User: The target is a Sphingomonas spike base protein of the RCAP_Rcc01079 family, possibly just one domain: MAYNASQYPNTPSSSVKRTAVITPSDTASILATKSIFVVSGGTVVLKCSEDSTAQTFANLPAFTELTFEVVAVLATGTTATDIRACY

The starting antibody Fv, numbered sequentially along each chain, is: VH: QVQLVQSGAEVKKPGSSVKVSCKASGGTFSDYTFSWVRQAPGQGLEWMGGIIPLFDLTNYAQKFQGRVTITADESTSTAYMELSSLRSEDTAVYYCARDEPTSGAGIITYTYIARIWGQGTTVTVSS VL: QSALTQPASVSASPGQSITISCTGTSSNIGRYDQVSWYQQHPGKAPKLLIFDVTNRPSGVSHRFSGSKSGNTASLTISGLQAEDEADYYCASPTDKEPGVFGTGTKVTVL

In silico complex, binder last:
Amino acid sequence: MAYNASQYPNTPSSSVKRTAVITPSDTASILATKSIFVVSGGTVVLKCSEDSTAQTFANLPAFTELTFEVVAVLATGTTATDIRACY
Amino acid sequence: QVQLVQSGAEVKKPGSSVKVSCKASGGTFSDYTFSWVRQAPGQGLEWMGGIIPLFDLTNYAQKFQGRVTITADESTSTAYMELSSLRSEDTAVYYCARDEPTSGAGIITYTYIARIWGQGTTVTVSS
Amino acid sequence: QSALTQPASVSASPGQSITISCTGTSSNIGRYDQVSWYQQHPGKAPKLLIFDVTNRPSGVSHRFSGSKSGNTASLTISGLQAEDEADYYCASPTDKEPGVFGTGTKVTVL
């Protein structure tokens, strides 16, 4: 089977193969994401795969995608609802 | 060159359904938001609903909730709107429209601004 | 579900300026800075003129400008030309729906 890599990226960035609801937690980690998607706006406190400390993204609009490798979404400080991990 | 090309005019009987297609060219299909807007003869624009294909996330205007279904097929770069239980007052031109999200610093926000419009599809519902 | 209110018609002579109002409430125009404006010539699909209250897409004349104060957004057309004769619609998200159009304004160039 021939695949022309020059016309297609090896890892298509426009497709999300799987989503999962994130329940924010101060203790649990999640599989490192391709991105996260915030359906209802608000504040998200998260930790990327190479972060030593959590980062706060305040006042995000509804329907906002953060194209980060996220390994945790903290309950403390997070006010956004309906947060989805995208793989 | 970005284009939205819609399916052809339809004549329908009351009580039936219509499914209008909207084929998009240019850019990556799943990066955009698609909206459906209709306009009855001599009337204004009416937003019906939209879809964010990347997340299969639909939003419908309350007026059309339960009668409208909006879908998207990435493999054909086509958005669809199906309106069921047609009535004579559903006679209108149906437009698809596309928005480009805003982004910065790895943050992409999806909105339903109608930046690019299809040519419109006339649907006539008559007994 | 309430549409955003626009005057039914506005007219002026070539070269004059006109302003079209779009009046909503604190749950739409007053809350969101995502007002857009569209121009529609007879028999044609609408065209985006203004997004995010004040921004012009590439290729839209600087004669079109947008603003907002409180619950009212405004589109101003300066240097009115014959081709500006068209219908004009505002739009905004609301707390319940991501898009609601105004009632529309017919602009007549005298």
């Amino acid at each position: 089977m021939a695949y022309n890599a020059s016309q297609y990226p090896n890892t298509p960035s426009s497709s999300v193969k799987r989503t999962a609801v994130i329940t924010p937690s101060d203790t649990a980690s999640i599989l490192a994401t391709k991105s996260i998607f915030v359906v209802s706006g608000g504040t998200v406190v998260l930790k990327c795969s190479e972060d030593s400390t959590a980062q706060t993204f305040a006042n995000l609009p509804a329907f906002t995608e953060l194209t980060f490798e996220v390994v945790a979404v903290l309950a403390t400080g997070t006010t956004a609802t309906d947060i989805r991990a995208c793989y | 060159q970005v284009q939205l090309v819609q399916s052809g005019a339809e004549v329908k009987k009351p009580g039936s359904s219509v499914k209008v297609s909207c084929k998009a060219s240019g850019g990556t299909f799943s990066d955009y938001t698609f909206s459906w807007v209709r306009q009855a003869p001599g009337q204004g624009l009416e937003w019906m609903g939209g879809i964010i294909p990347l997340f299969d996330l639909t939003n419908y205007a309350q007026k059309f909730q339960g009668r409208v279904t909006i879908t998207a097929d990435e493999s054909t770069s086509t958005a669809y709107m199906e309106l069921s239980s047609l009535r004579s007052e559903d006679t209108a031109v149906y437009y698809c429209a596309r928005d480009e999200p805003t982004s910065g610093a790895g943050i992409i926000t999806y909105t339903y601004i109608a930046r690019i419009w299809g040519q419109g599809t006339t649907v006539t519902v008559s007994s | 579900q309430s549409a955003l209110t626009q005057p039914a018609s506005v007219s002026a002579s070539p070269g004059q300026s006109i302003t079209i109002s779009c009046t909503g409430t604190s749950s739409n125009i007053g809350r969101y800075d995502q007002v857009s404006w569209y121009q529609q010539h007879p028999g044609k699909a609408p065209k985006l003129l203004i997004f995010d209250v004040t921004n012009r897409p590439s290729g839209v004349s600087h004669r079109f400008s947008g603003s907002k104060s409180g619950n009212t957004a405004s589109l101003t057309i300066s240097g009115l030309q014959a081709e500006d004769e068209a219908d004009y619609y505002c739009a905004s998200p609301t707390d319940k729906e991501p898009g609601v159009f105004g009632t529309g304004t017919k602009v007549t160039v005298l």

Advisor: Every structure and outcome here is a computer prediction, with no lab measurement behind it.

User: Heavy-chain F55, in CDR-H2, rests against target F37, E65 and C86. I'm worried F55Q might wreck binding. Should I be?

Advisor: Yes, binding is predicted to worsen sharply. Glutamine keeps F37 and hydrogen-bonds to E65 but loses C86. A polar bond probably cannot replace the ring's nonpolar bulk.

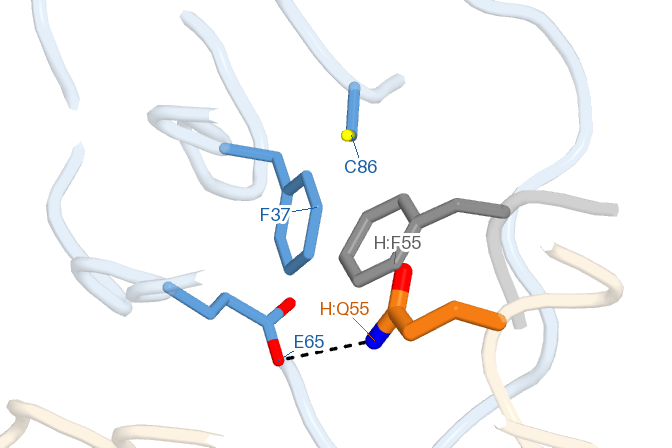
Heavy-chain F55Q beside target F37, E65 and C86, with the old side chain gray, the new one orange and target residues blue. These views use one predicted model apiece and draw its polar contacts as dashes; the text follows the consensus of the predictions, so the two can differ.

User: Heavy-chain L57, in the same loop, touches target F37 and F63. Assume L57F were introduced. Is binding predicted to drop?

Advisor: No, it's predicted to rise, making this the current lead. Phenylalanine keeps both contacts and adds target V39 and R84, likely because its broad ring covers more of this aromatic patch.

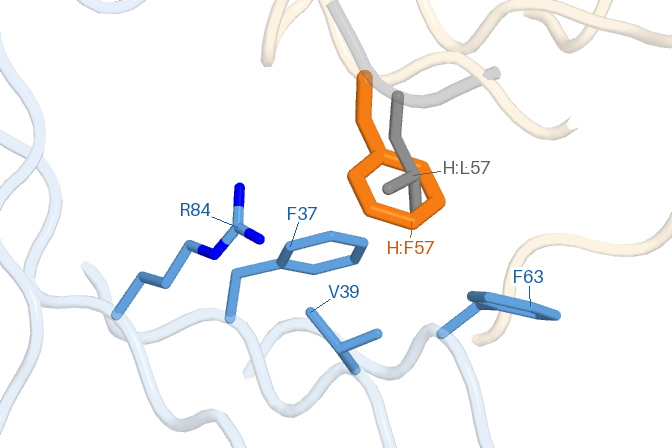
Heavy-chain L57F with target F37, V39, F63 and R84.

User: With that ring touching all four residues, does heavy-chain F57M make the binder stickier?

Advisor: No, it's predicted to be less sticky. The binder shifts, and methionine reaches only target F37. Being hydrophobic is apparently not enough here.

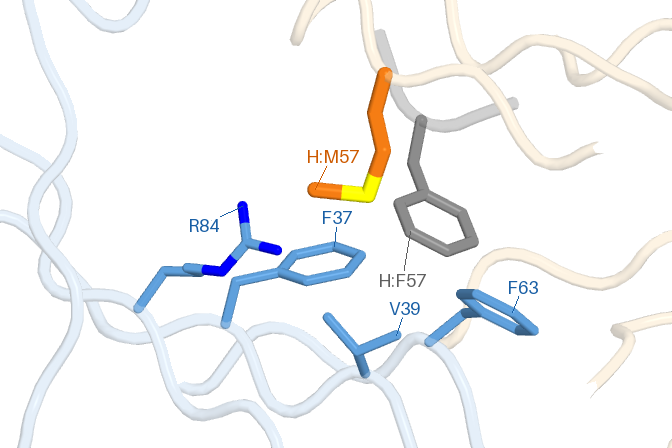
Heavy-chain F57M with target F37, V39, F63 and R84.

User: Heavy-chain I107, in CDR-H3, lies against target F57 and L66. Should I worry about I107V?

Advisor: Yes, modelled binding weakens. Valine, one carbon smaller, holds L66 but loses target F57, suggesting that reach matters.

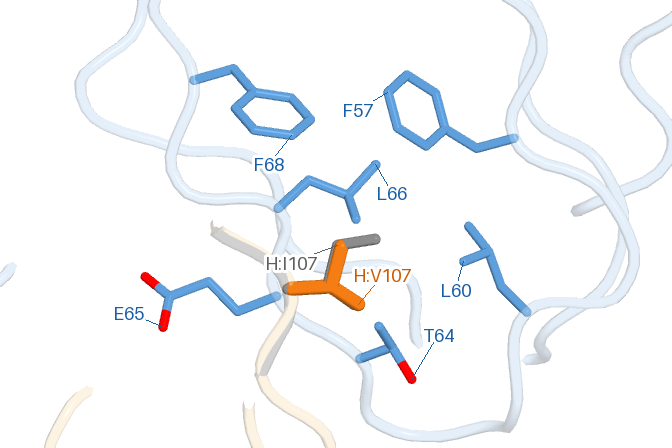
Heavy-chain I107V with target F57, L60, T64, E65, L66 and F68.

User: Assume heavy-chain T28V/F55Y/A105D. T28 has no stable contact, F55 meets target V16, F37, E65 and C86 in the current lead, and A105 grazes target F68. Does predicted binding drop?

Advisor: Yes, steeply. Tyrosine hydrogen-bonds to E65 but loses F37, while the other two positions' contacts are unchanged. Lost aromatic packing may contribute, though no mutation is isolated.

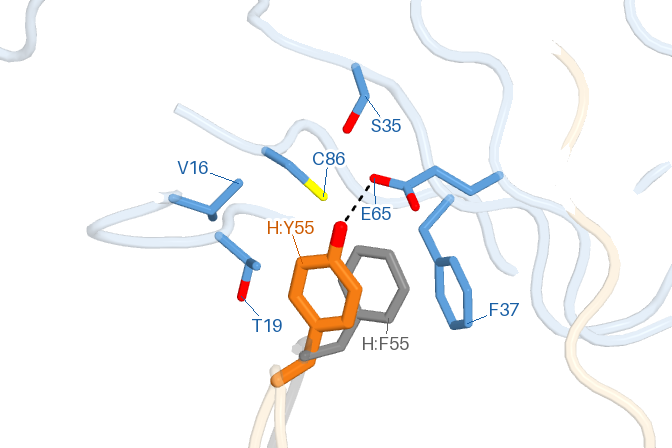
Heavy-chain F55Y with target V16, T19, S35, F37, E65 and C86.

User: Heavy-chain Y110, in CDR-H3, touches target F63, pairs with its backbone and hydrogen-bonds to target E65. Does Y110P make the binder stickier?

Advisor: No, the prediction is far less sticky, and the binder cannot be placed reliably. Proline lacks both a backbone NH and a hydroxyl, so it plausibly disrupts both bonds.

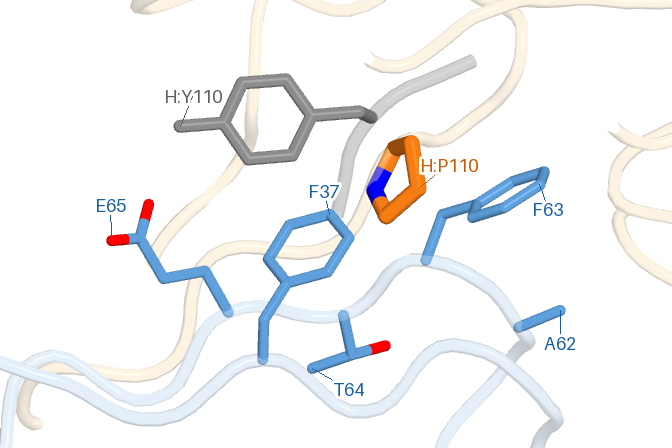
Heavy-chain Y110P with target F37, A62, F63, T64 and E65.

User: Could heavy-chain S30R/F57A/T109R wreck binding? S30 has no lasting contact, F57 covers target F37, V39, F63 and R84, and T109 touches target P61 and hydrogen-bonds to T64.

Advisor: Yes, binding is expected to suffer badly. R30 only brushes target V16, A57 keeps just F37, and R109 loses the T64 bond. Removing the ring is a likely cause, but the arginines could contribute.

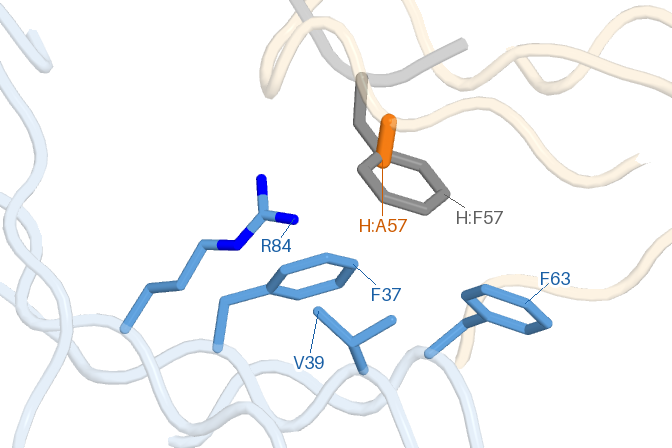
Heavy-chain F57A with target F37, V39, F63 and R84.

User: Assume heavy-chain F55R, replacing the ring against target V16, F37, E65 and C86. Is binding predicted to fall?

Advisor: Yes, it's predicted to fall. Arginine forms a salt bridge with E65, but the binder shifts and this residue loses F37 and C86. Charge pairing seems a poor trade for that packing.

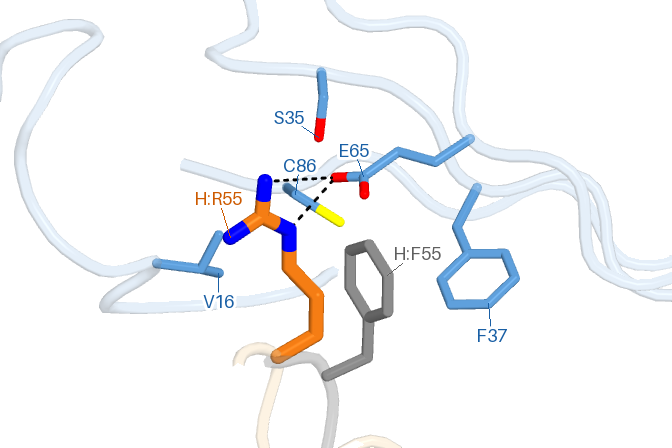
Heavy-chain F55R with target V16, S35, F37, E65 and C86.

User: Does heavy-chain L54K/T109I with light-chain P98F make it stickier? L54 touches target V16, T109 meets target P61 and T64, and P98, in CDR-L3, touches target F63.

Advisor: Yes, it's predicted to be stickier and becomes the current lead, retaining heavy-chain F57. K54 keeps V16, adds a backbone bond to it and forms a salt bridge with target E65. I109 keeps P61 without the T64 bond, and F98 touches F63. Light-chain R31 and Y32 also gain contacts, at target L60 and P61. Reaching E65 while keeping heavy-chain F55 may help, but the credit cannot be divided.

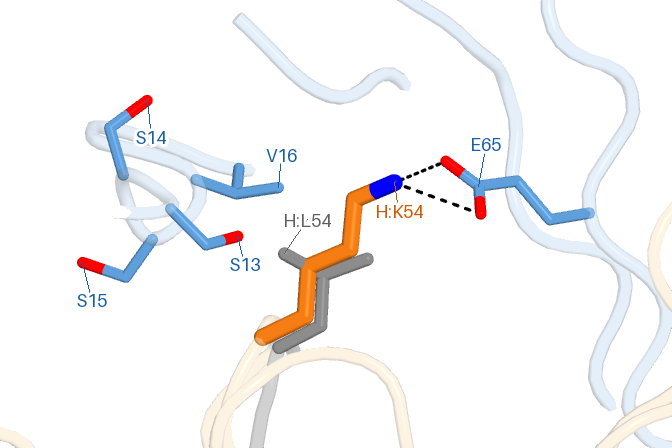
Heavy-chain L54K with target S13, S14, S15, V16 and E65.

User: Heavy-chain F57 still spans target F37, V39, F63 and R84. Should F57A alone worry me?

Advisor: Yes, predicted binding worsens. Alanine touches only F37, the binder moves, and heavy-chain K54 loses its backbone bond to target V16. The ring may help position its neighbors.

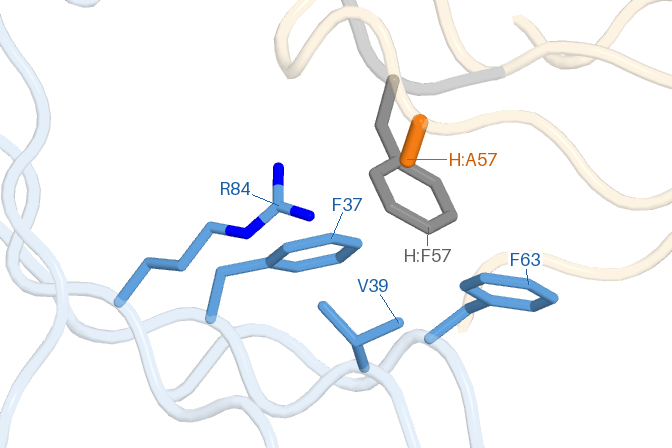
Heavy-chain F57A with target F37, V39, F63 and R84.

User: Assume light-chain F98G, removing the ring against target F63. Does predicted binding drop?

Advisor: No, it stays about level, and the current lead stands. Glycine scarcely meets F63, but heavy-chain Y112 regains contact there, perhaps compensating. This ring looks dispensable.

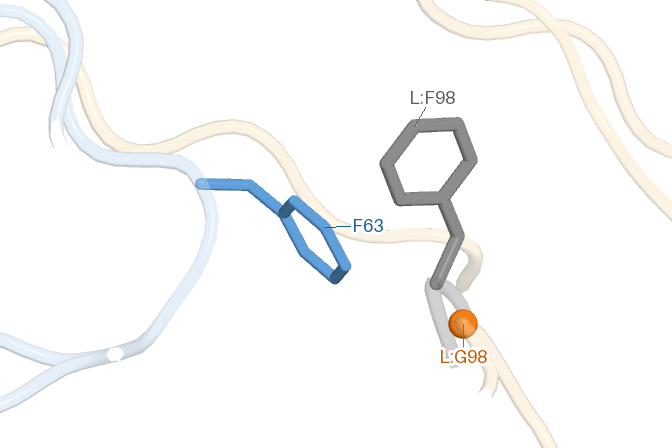
Light-chain F98G with target F63.

User: Does heavy-chain F57S/G106A/Y110F make it stickier? F57 covers its four-residue patch, G106 bonds through its backbone to target T67, and Y110 touches target F37 and bonds to F63 and E65.

Advisor: No, it's modelled as much less sticky. S57 only skims F37, A106 keeps the T67 bonds, and F110 loses F37 and the E65 bond. The missing ring and hydroxyl are both suspects.

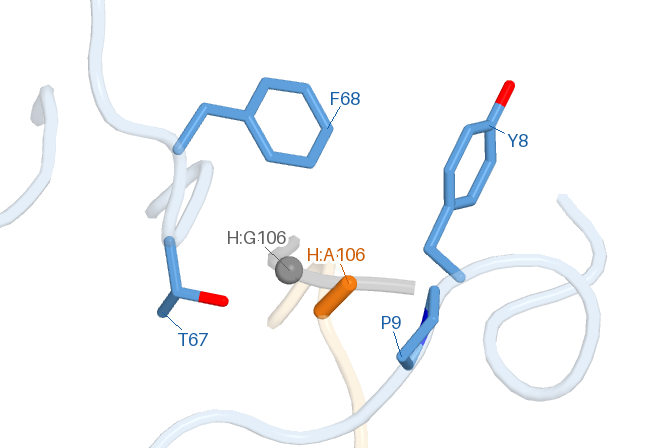
Heavy-chain G106A with target Y8, P9, T67 and F68, the old binder overlaid on the new pose.

User: I'm worried about heavy-chain G106R with light-chain R31W/Y32F. G106 bonds to target T67. In CDR-L1, R31 bonds to target L60's backbone, while Y32 touches target P61 and bonds to A62's backbone. Should I be?

Advisor: Yes, binding is predicted to weaken. R106 adds T67 bonds and touches target F68, but W31 has no stable contact and F32 merely grazes A62. The light-chain losses may outweigh the gains.

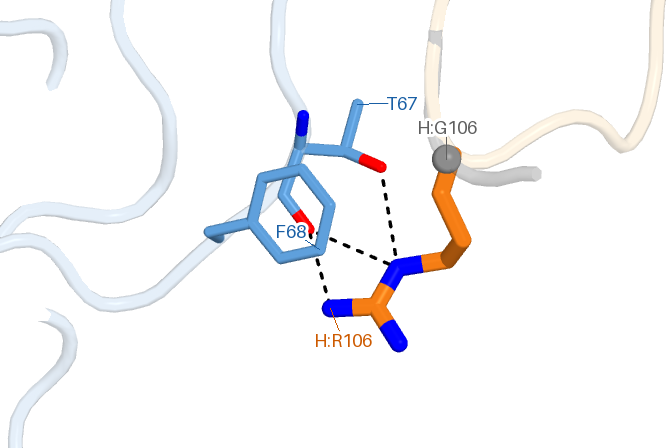
Heavy-chain G106R with target T67 and F68.

User: Assume heavy-chain F55R/F57L/I108L. Both rings press on target F37 and its surroundings, while I108 pairs with target E65's backbone and touches E65 and T67. Does predicted binding fall?

Advisor: Yes, a long way. L108 keeps its contacts, but the binder shifts, R55 loses F37 and C86, and L57 holds only F37. R55 bridges to E65 while heavy-chain K54 stops doing so. Losing both rings probably matters most.

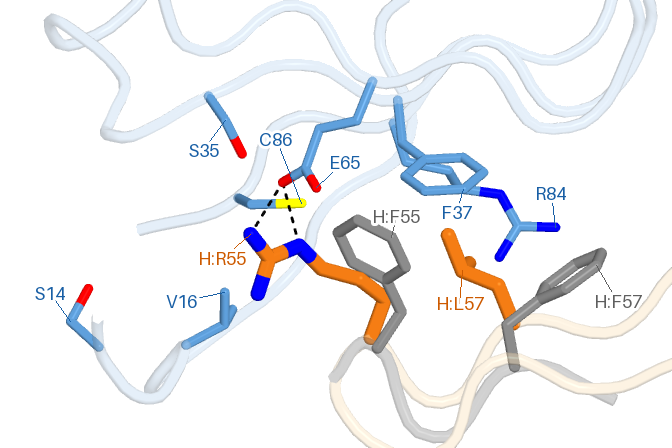
Heavy-chain F55R/F57L with target S14, V16, S35, F37, E65, R84 and C86.

User: Heavy-chain D31, in CDR-H1, makes no persistent contact. Does D31K make the binder stickier?

Advisor: No, less sticky in the prediction. Lysine finds no stable partner either, yet the binder shifts and light-chain contacts with target L60 and P61 disappear. Local contacts don't explain why.

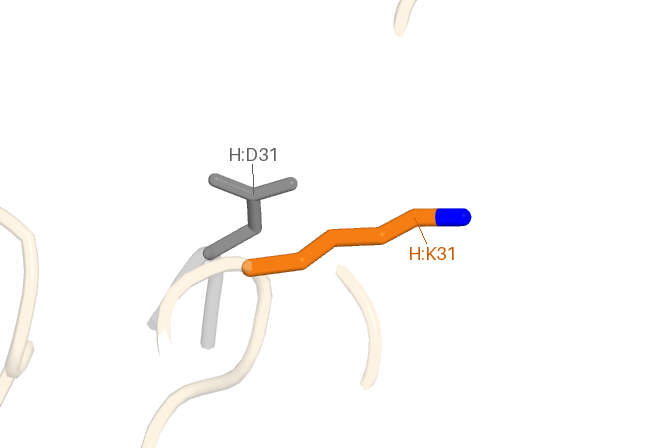
Heavy-chain D31K, the old binder overlaid on the new pose, with no target residue near enough to draw.

User: Heavy-chain Y110 touches target F37 and bonds to E65 and the F63 backbone. Might Y110L wreck binding?

Advisor: Yes, a large loss is predicted. Leucine keeps F37 and the backbone bond but cannot hydrogen-bond to E65. Every replacement tried here lacks the hydroxyl, which suggests it matters, though ring shape may too.

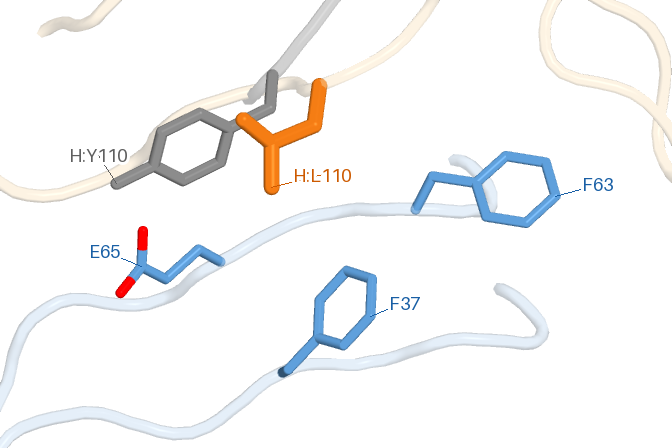
Heavy-chain Y110L with target F37, F63 and E65.

User: Light-chain K96, in CDR-L3, just brushes target F63. Assuming K96L, is binding predicted to drop?

Advisor: Yes, it's predicted to drop. Leucine brushes F63 similarly, and heavy-chain N59 loses its contact there. These small changes offer no clear explanation.

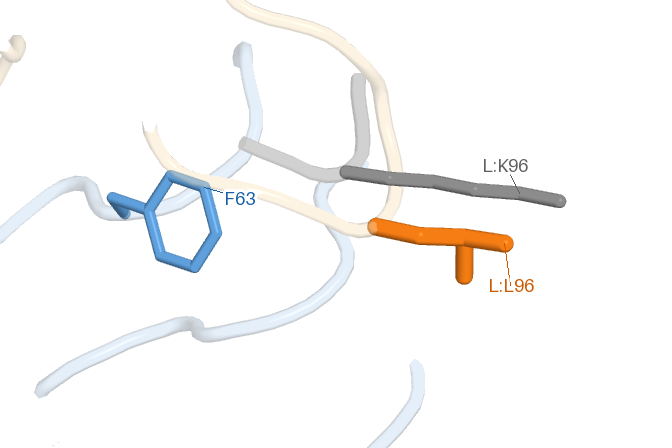
Light-chain K96L with target F63.

User: Does heavy-chain I108Q with light-chain T94L/E97M make it stickier? I108 lies against target E65 and T67, T94 skims target A62 and F63, and E97 skims F63.

Advisor: No, it's expected to be less sticky. Q108 keeps its backbone bond and adds a hydrogen bond to E65 but loses the packing, while L94 and M97 have no stable contacts. Lost packing may be responsible, though this step cannot separate the mutations.

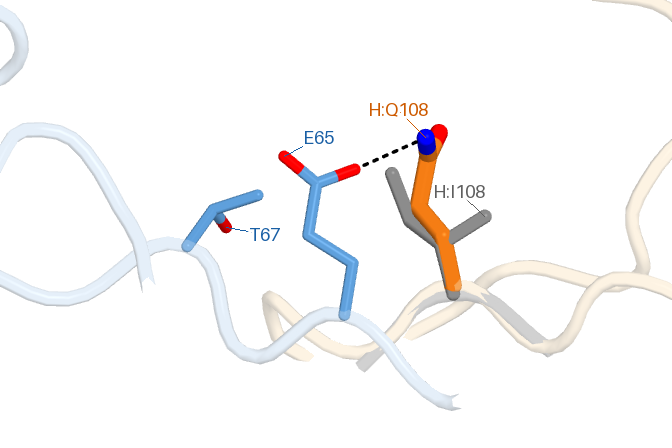
Heavy-chain I108Q with target E65 and T67.

User: Which design comes out best, and what does this target want?

Advisor: The best carries heavy-chain L54K/L57F/T109I and light-chain P98F. It is predicted to bind far better than the start, with a confidently modelled interface: VH: QVQLVQSGAEVKKPGSSVKVSCKASGGTFSDYTFSWVRQAPGQGLEWMGGIIPKFDFTNYAQKFQGRVTITADESTSTAYMELSSLRSEDTAVYYCARDEPTSGAGIIIYTYIARIWGQGTTVTVSS VL: QSALTQPASVSASPGQSITISCTGTSSNIGRYDQVSWYQQHPGKAPKLLIFDVTNRPSGVSHRFSGSKSGNTASLTISGLQAEDEADYYCASPTDKEFGVFGTGTKVTVL

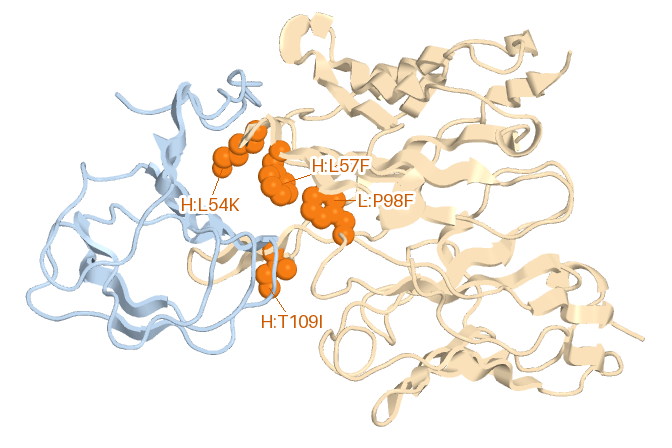
The final complex, target pale blue and binder pale orange, with side chains that differ from the start as orange spheres.

The predictions favor phenylalanines at heavy-chain 55 and 57, covering the target surface around F37. They also favor CDR-H3 backbone pairing with target F63, E65 and T67, with isoleucine at heavy-chain 107 reaching target F57 and L66, and tyrosine at 110 bonding to target E65.

Heavy-chain K54, I108 and I109 and the light-chain R31 and Y32 hydrogen bonds look worth keeping, although none is tested alone. Light-chain 98 tolerates losing its ring.

The predictions argue against shrinking the hydrophobic anchors, trading them for polar bonds to E65, or replacing heavy-chain Y110. Even peripheral charges such as heavy-chain D31 and light-chain K96 should not be assumed free to change.